Editing a nanobody against an alphaproteobacterial cupin

The target, a cupin from Alphaproteobacteria: MNIGTSILFENEKIRIWDFKLAQGQSTELHRHLHDYLFVYVTPDNELSITVPNGRDYVQRSPDGYVGYFELPETEDPQMTHMATNIGKGVHRQILVEFLETKKAYAD

The starting nanobody: DVQLVESGGGLVQPGGSLRLSCAASESISRLPSSAWYRQGPGEQRELVAVIAGRSLIKYADSVKGRFTISRDNAKNMVYLLMSNLRPEDTAVYYCNRGANSPWGQGTQVTVSS

The two are predicted to dock like this:
């Protein structure tokens, strides 16, 4: 499952993604299946997060913003979503998946 | 493959109006976004307007107040209503839905006296 733009590093424990969205661009709908974190590396980020089976929201965050998520054992609909860059510049972040946390509902 | 086909461009005088249309080969209600971009001669493609998710709309500062993006989910159509057109709006206009979607041929808008 691609949650980023390109893989920067991978071993048996972690996968590190570069994630980039030009202004107005969106990800595909993606499903998070591992615990993960991200770090925003661009300033003045504004992302519209669309959650088909949950609650949509807008995330506004500065450079250096960190999110860390431990996924529950029962699948959370909020963790299947897509993002659109509605800010005024490019959005970039570094994502890290913790591969040993793959959830049982992924199979 | 998702296909997006732009139409409605043409030659118009300054101050005029045009409505651009974008027909999608699959349901646009399932798309991550619906957006219009434009590319003028020798320029990079730039965002004009976007509908994000269900209903959030953003415009480029250069077109705010003059252009209106809308969509009709039943018809799988995205529209760009352009009013008070200026020579600087001359460009090929493209619609697109996301980072991995291919670009169409676009529709030429020429604003000239």
């Amino acid at each position: 499952m691609n949650i980023g733009t390109s893989i920067l590093f991978e071993n048996e424990k972690i996968r590190i993604w570069d994630f980039k969205l030009a202004q107005g661009q969106s990800t595909e709908l993606h499903r998070h299946l591992h615990d993960y974190l991200f770090v925003y590396v661009t300033p003045d980020n504004e992302l519209s997060i669309t959650v088909p089976n949950g609650r949509d929201y807008v995330q506004r965050s500065p450079d250096g913003y960190v999110g860390y998520f431990e996924l529950p054992e029962t699948e959370d609909p909020q963790m299947t979503h897509m993002a659109t860059n509605i800010g005024k510049g490019v959005h970039r972040q570094i994502l890290v998946e913790f591969l040993e946390t793959k959830k049982a509902y992924a199979d | 493959d998702v296909q997006l086909v732009e139409s409605g461009g043409g030659l118009v005088q300054p101050g005029g109006s045009l409505r651009l249309s974008c027909a999608a080969s699959e349901s646009i209600s399932r798309l991550p976004s619906s957006a219009w971009y434009r590319q003028g001669p020798g320029e990079q493609r730039e965002l004009v307007a976007v509908i994000a998710g269900r209903s959030l709309i953003k415009y480029a500062d250069s077109v705010k107040g003059r252009f209106t993006i809308s969509r009709d989910n039943a018809k799988n159509m995205v529209y760009l209503l352009m009013s008070n057109l200026r020579p600087e709006d001359t460009a090929v206009y493209y619609c697109n839905r996301g980072a991995n979607s291919p670009w169409g041929q676009g529709t030429q808008v020429t604003v000239s006296s």

Residues are numbered sequentially along each chain, without an antibody numbering scheme. The site comprises the target's stretch from Gln23 to Glu28 and a strand surface carrying Thr50, Met82, Thr84 and Ile86, with charged residues around it. At the start, the binder's Arg54, Lys58, Asp61 and Arg97 form salt bridges with the target's Asp56, Glu46, Lys88 and Glu28, respectively. All structures and effects on binding are computed rather than measured. Each step edits the best design so far, called the parent sequence.

Step 1. As a result of L31A and R97Q, predicted affinity is essentially neither gained nor lost. Binder position 31, in CDR1, has no steady contact before or after. In CDR3, Gln97 gives up the salt bridge to the target's Glu28, while the binder's Asn100 gains a hydrogen bond to that residue, perhaps compensating. The parent sequence is retained.

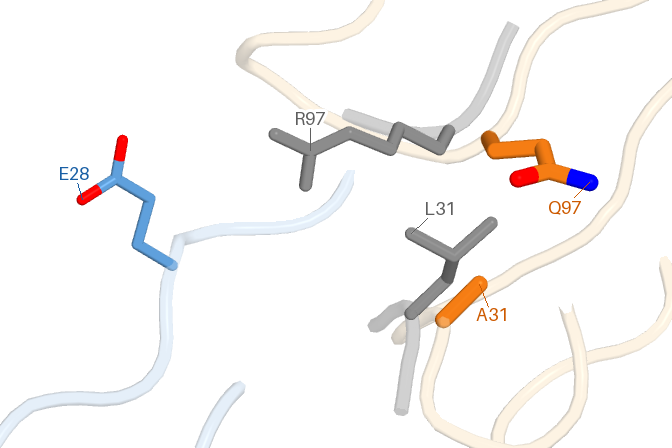
R97Q and L31A with target Glu28; in the close-ups, old side chains are gray, new ones orange and target residues blue. Only one of the repeated predictions is pictured each time, with dashes for its possible hydrogen bonds; the description keeps to bonds found in a majority of the models.

Step 2. Our model suggests that S33H with R97W hinders recognition of the target. The binder's Ser33 had hydrogen-bonded to the target's Ser26, and Arg97 had paired with Glu28. The variant cannot be placed confidently, so its contacts are unknown. Since the salt bridge was dispensable in step 1, the bulk of the new rings is a likelier cause than the lost charge. Neither edit is kept.

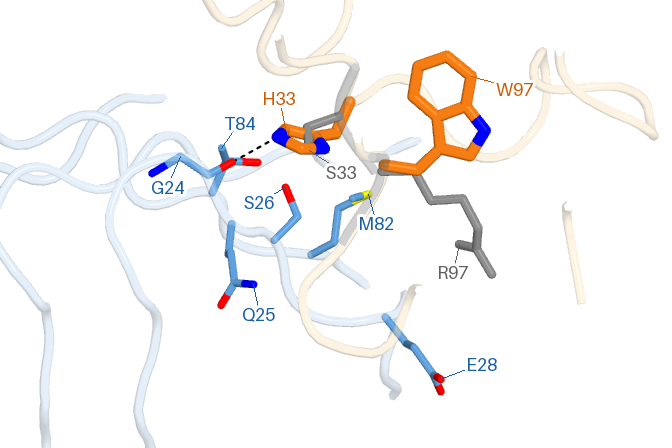
S33H and R97W with target Ser26, Glu28, Met82 and Thr84.

Step 3. In the L31M, S33V, A52I variant, predicted recognition is much poorer, and no reliable complex emerges. Binder position 31 had no steady contact, but valine removes the hydroxyl that Ser33 offered to the target's Ser26. In CDR2, Ala52 had rested against the target's Thr84, where isoleucine may not fit. All three edits are dropped.

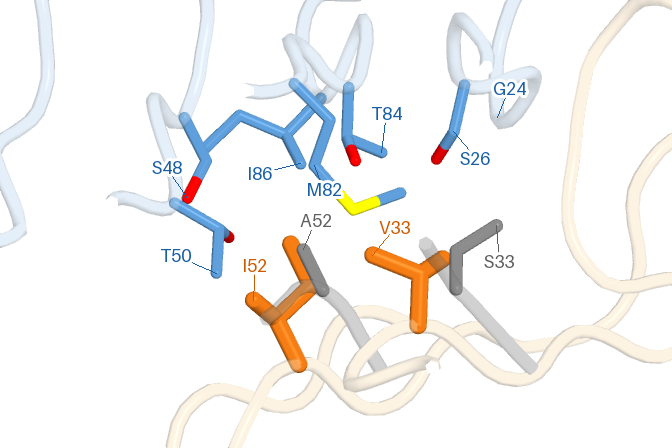
A52I and S33V with target Ser26, Thr50, Thr84 and Ile86.

Step 4. K58R is predicted to be favorable for binding. Like lysine, the binder's Arg58 in CDR2 forms a salt bridge with the target's Glu46 and lies against Ile86. Its broad guanidinium group may engage the carboxylate better, enough to outweigh a new approach to the target's positive Arg60. This variant becomes the parent sequence.

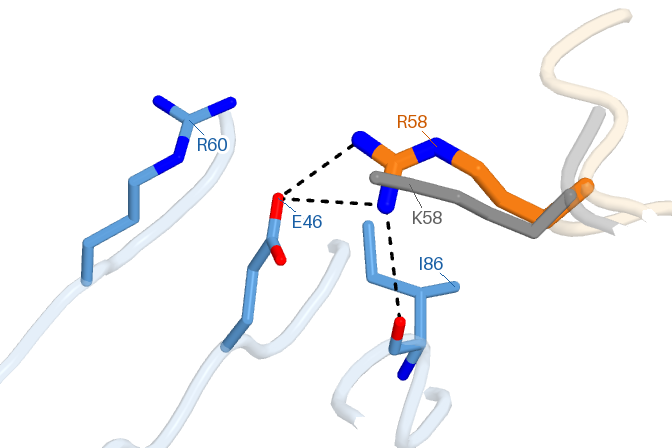
K58R with target Glu46, Arg60 and Ile86.

Step 5. Relative to the parent sequence, L31I with A99I leaves the modelled association about the same. The binder's Leu31, which by now touches the target's Thr50, loses that contact as isoleucine. Ile99 reaches the target's Leu21 and preserves the backbone hydrogen bond to Ser26. One hydrophobic contact may simply offset the other, and the pair is not adopted.

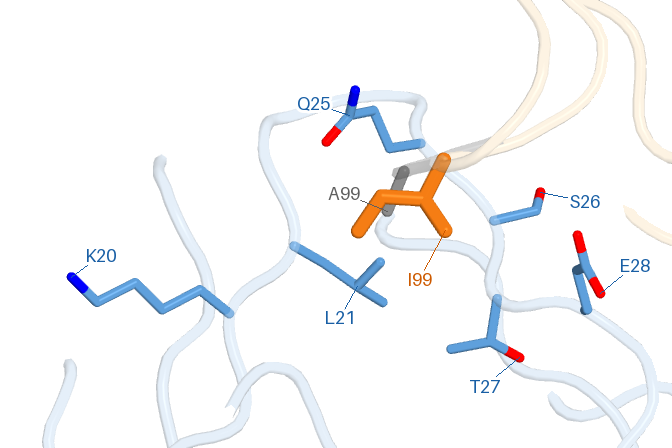
A99I with target Leu21 and Ser26.

Step 6. With S33T, R54W and A99T, predicted affinity is lost. Tryptophan lies against the target's Thr50, but forfeits Arg54's salt bridge to Asp56 and its hydrogen bonds to the Val51 and Pro52 backbone, plausibly the main cost. The binder's Thr33 shifts its hydrogen bond from Ser26 to Thr84, and the backbone bond to Ser26 passes from binder position 99 to Gly98. The parent sequence stands.

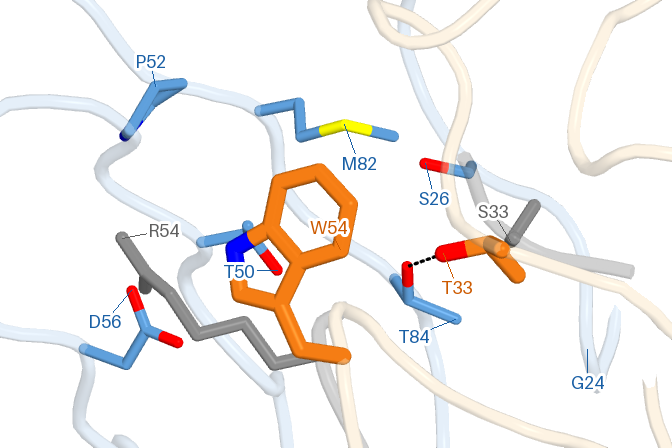
S33T and R54W with target Ser26, Thr50, Pro52, Asp56 and Thr84.

Step 7. Our model suggests that A35M, V50Y and R58D together severely hinder recognition, leaving no dependable binding mode. The binder's Ala35 grazed the target's Gly24 and Val50 rested on it, so larger side chains may collide with the backbone there. Aspartate also puts a negative charge where Arg58 paired with the target's Glu46. Any of these could be responsible, and none is kept.

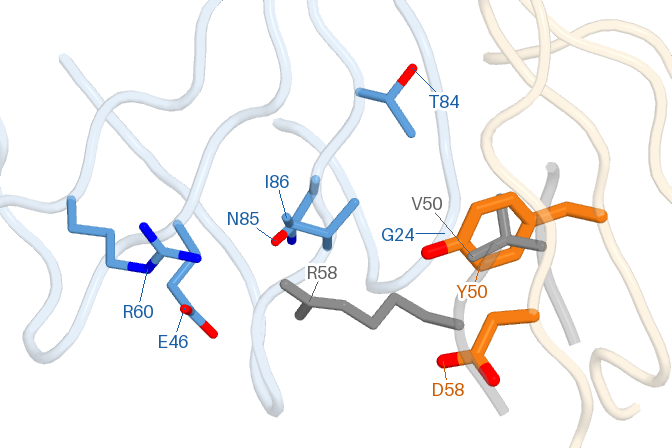
V50Y and R58D with target Gly24, Glu46, Arg60 and Ile86.

Step 8. In the A52D, G98L variant, computed recognition is far poorer, and the binder's position is uncertain. Aspartate replaces the methyl group that met the target's Thr84, and burying a charge there would be costly. The binder's Gly98 had only brushed Gln25 and Ser26, and leucine's effect cannot be separated out. Both edits are discarded.

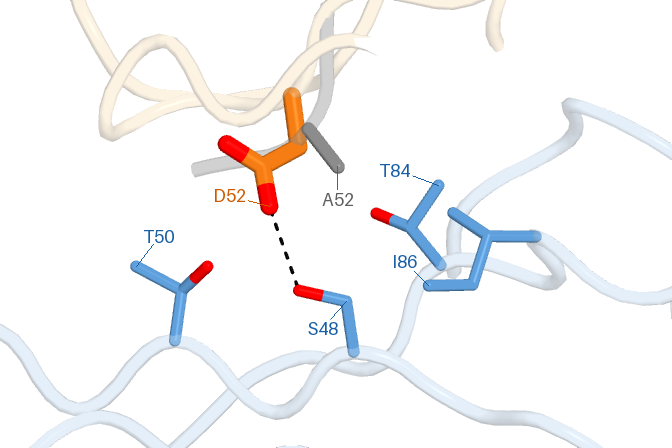
A52D with target Ser48, Thr50, Thr84 and Ile86.

Step 9. The combination of R30K, L31E and A52L is predicted to be very unfavorable for binding, again without a trustworthy complex. The binder's Arg30 had been marginally in contact with the target's Met82, and Leu31 had lain on Thr50. Glutamate brings charge to that contact, while leucine once more enlarges position 52 against Thr84, a recurring suspect. The parent sequence is unchanged.

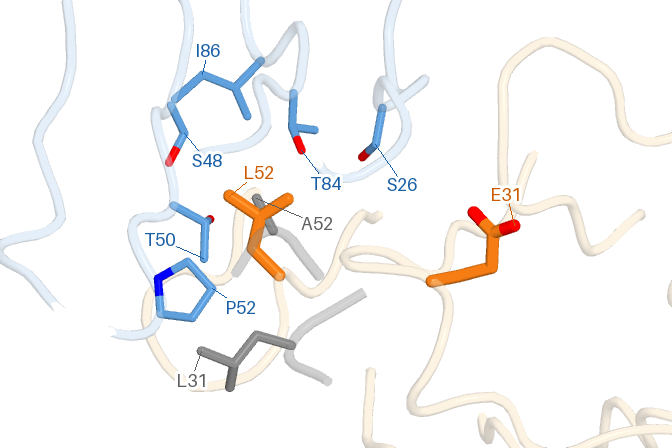
A52L and L31E with target Thr50, Pro52 and Thr84.

Step 10. Relative to the parent sequence, A52P with G53F greatly weakens the predicted association, and no convincing arrangement is found. The binder's Ala52 sat on the target's Thr84, with Gly53 just reaching Thr50. Proline restricts the backbone and phenylalanine removes glycine's freedom, so CDR2 may be unable to hold its shape. The edits are set aside.

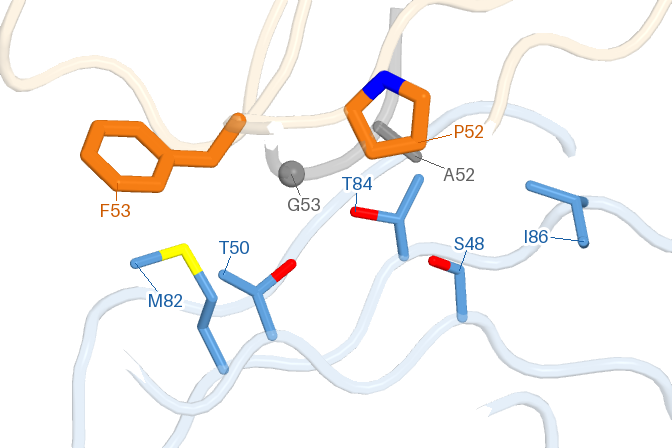
A52P and G53F with target Thr50, Met82 and Thr84.

Step 11. As a result of L31I, S34A and L56T, predicted affinity is gained. The binder's Thr56 keeps leucine's contact with the target's Ile86, and its smaller, partly polar side chain may suit the neighboring Ser48. Ile31 leaves Thr50, position 34 has no steady contact either way, and the binder's Ser33 loses its hydrogen bond to Ser26. These contacts do not readily explain the gain. All three edits carry forward.

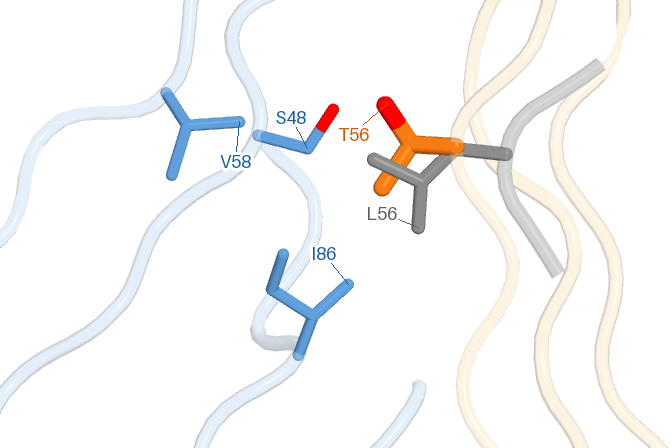
L56T with target Ser48, Val58 and Ile86.

Step 12. Our model suggests that P32Y with S55R enhances recognition. The binder's Pro32 no longer had a steady contact, whereas tyrosine spreads across the target's Thr50, Pro52 and Met82, a largely nonpolar patch suited to an aromatic ring. Binder position 55 makes no lasting contact as serine or arginine, so the ring is the likelier contributor, though it is not tested alone. Both edits join the parent sequence.

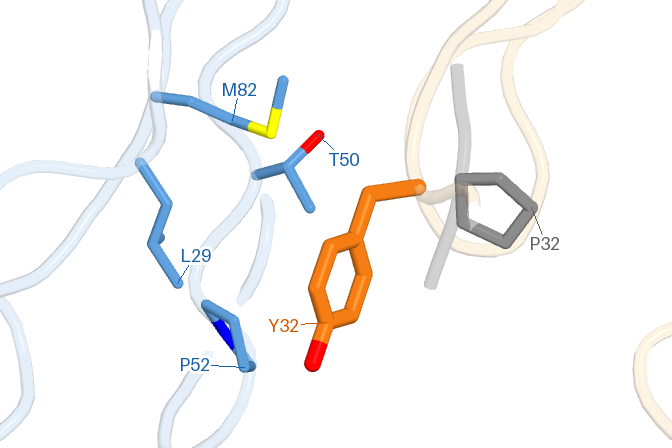
P32Y with target Thr50, Pro52 and Met82.

Step 13. In the G53K variant, predicted recognition is much poorer. The binder's Gly53 had made a backbone hydrogen bond to the target's Thr50, which lysine merely leans against. The binder's Arg54 loses its bonds to the Val51 and Pro52 backbone, and Leu47 leaves Gly24. New contacts from the binder's Ser33 to Ser26 and Val50 to Ile86 do not make up for this. A side chain here probably displaces the loop, consistent with step 10, so glycine stays.

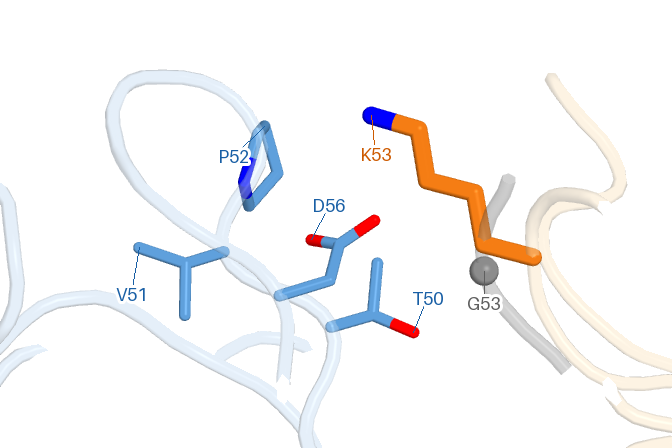
G53K with target Thr50, Val51, Pro52 and Asp56.

Step 14. Together, R54N, R97N and A99F are unfavorable for predicted binding. Of Arg54's network, asparagine retains only a backbone hydrogen bond to the target's Asp56. Asn97 keeps one of two bonds to Ser26, while Phe99 trades Gln25 for Gly4, Thr5, Leu21 and Thr27 and holds its own bond to Ser26. As in step 6, added packing seems not to repay the loss of Arg54. The variant is not retained.

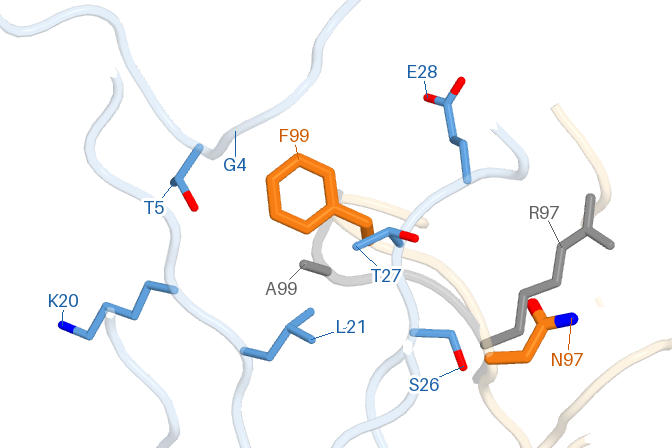
A99F and R97N with target Gly4, Thr5, Leu21, Ser26 and Thr27.

Step 15. Relative to the parent sequence, A52V, T56K and R58V sharply weaken the modelled association. The binder's Val58 still touches Ile86 but cannot pair with Glu46, and Lys56 largely loses threonine's packing on Ser48 and Ile86. Val52 meets the target's Ser48 as well as Thr84. Although the binder's Ser33 regains its bond to Ser26, Gly53 and Arg54 lose theirs to Thr50, Val51 and Pro52, suggesting that CDR2 is pushed off its seat. None of these edits is kept.

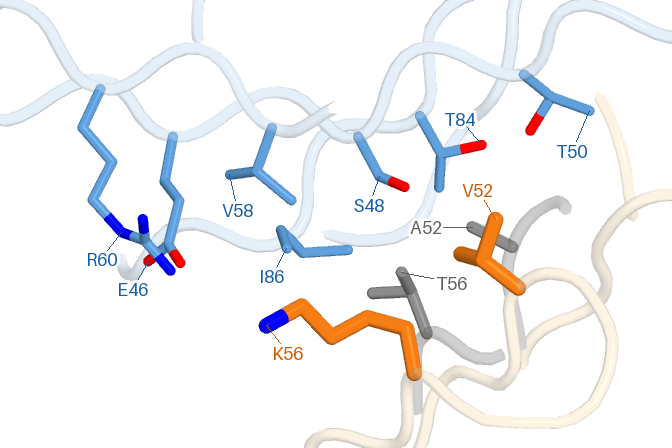
A52V and T56K with target Ser48, Val58, Thr84 and Ile86.

Step 16. With S33A and G98F, predicted affinity is gained. Where glycine hardly reached the target, the binder's Phe98 covers Ser26, Thr27 and Glu28. Ala33 gives up the hydrogen bond that serine was making to the target's Thr84, and the binder's Arg97 loses one bond to Ser26. The ring's added surface may outweigh these losses, though neither edit is isolated. Both are kept.

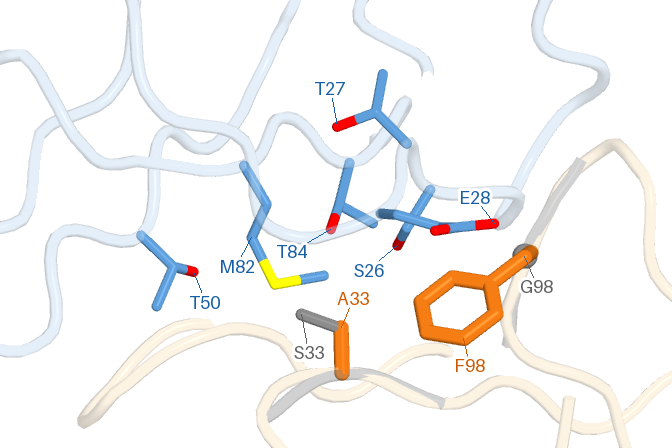
G98F and S33A with target Ser26, Thr27, Glu28 and Thr84.

The best design carries L31I, P32Y, S33A, S34A, S55R, L56T, K58R and G98F. It has a confidently modelled interface and is predicted to bind far better than the start.

Its sequence: DVQLVESGGGLVQPGGSLRLSCAASESISRIYAAAWYRQGPGEQRELVAVIAGRRTIRYADSVKGRFTISRDNAKNMVYLLMSNLRPEDTAVYYCNRFANSPWGQGTQVTVSS

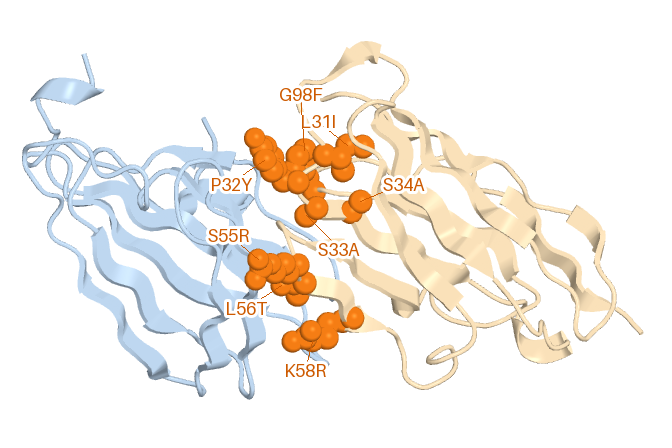
The final complex, with the target in pale blue, the binder in pale orange and side chains that differ from the start as orange spheres.

Against this target, the predictions favor a compact CDR2 flanked by arginines. The binder's Ala52 and Gly53 lie close to the target's Thr84 and Thr50, and Thr56 meets Ser48 and Ile86. Arg54 engages Asp56 and the nearby backbone, while Arg58 pairs with Glu46. Aromatic rings appear welcome at binder position 32, over Thr50, Pro52 and Met82, and at 98, over Ser26 to Glu28. The binder's unedited Tyr37 and Leu47 rest against Gly24, Asp61 pairs with Lys88, and the backbone at 97 and 99 bonds to Ser26.

The predictions disfavor a side chain at binder position 53. On the evidence of combined edits, they also disfavor enlarging Ala52 or Ser33, crowding the target's Gly24, and removing the positive charge at binder position 54 or 58.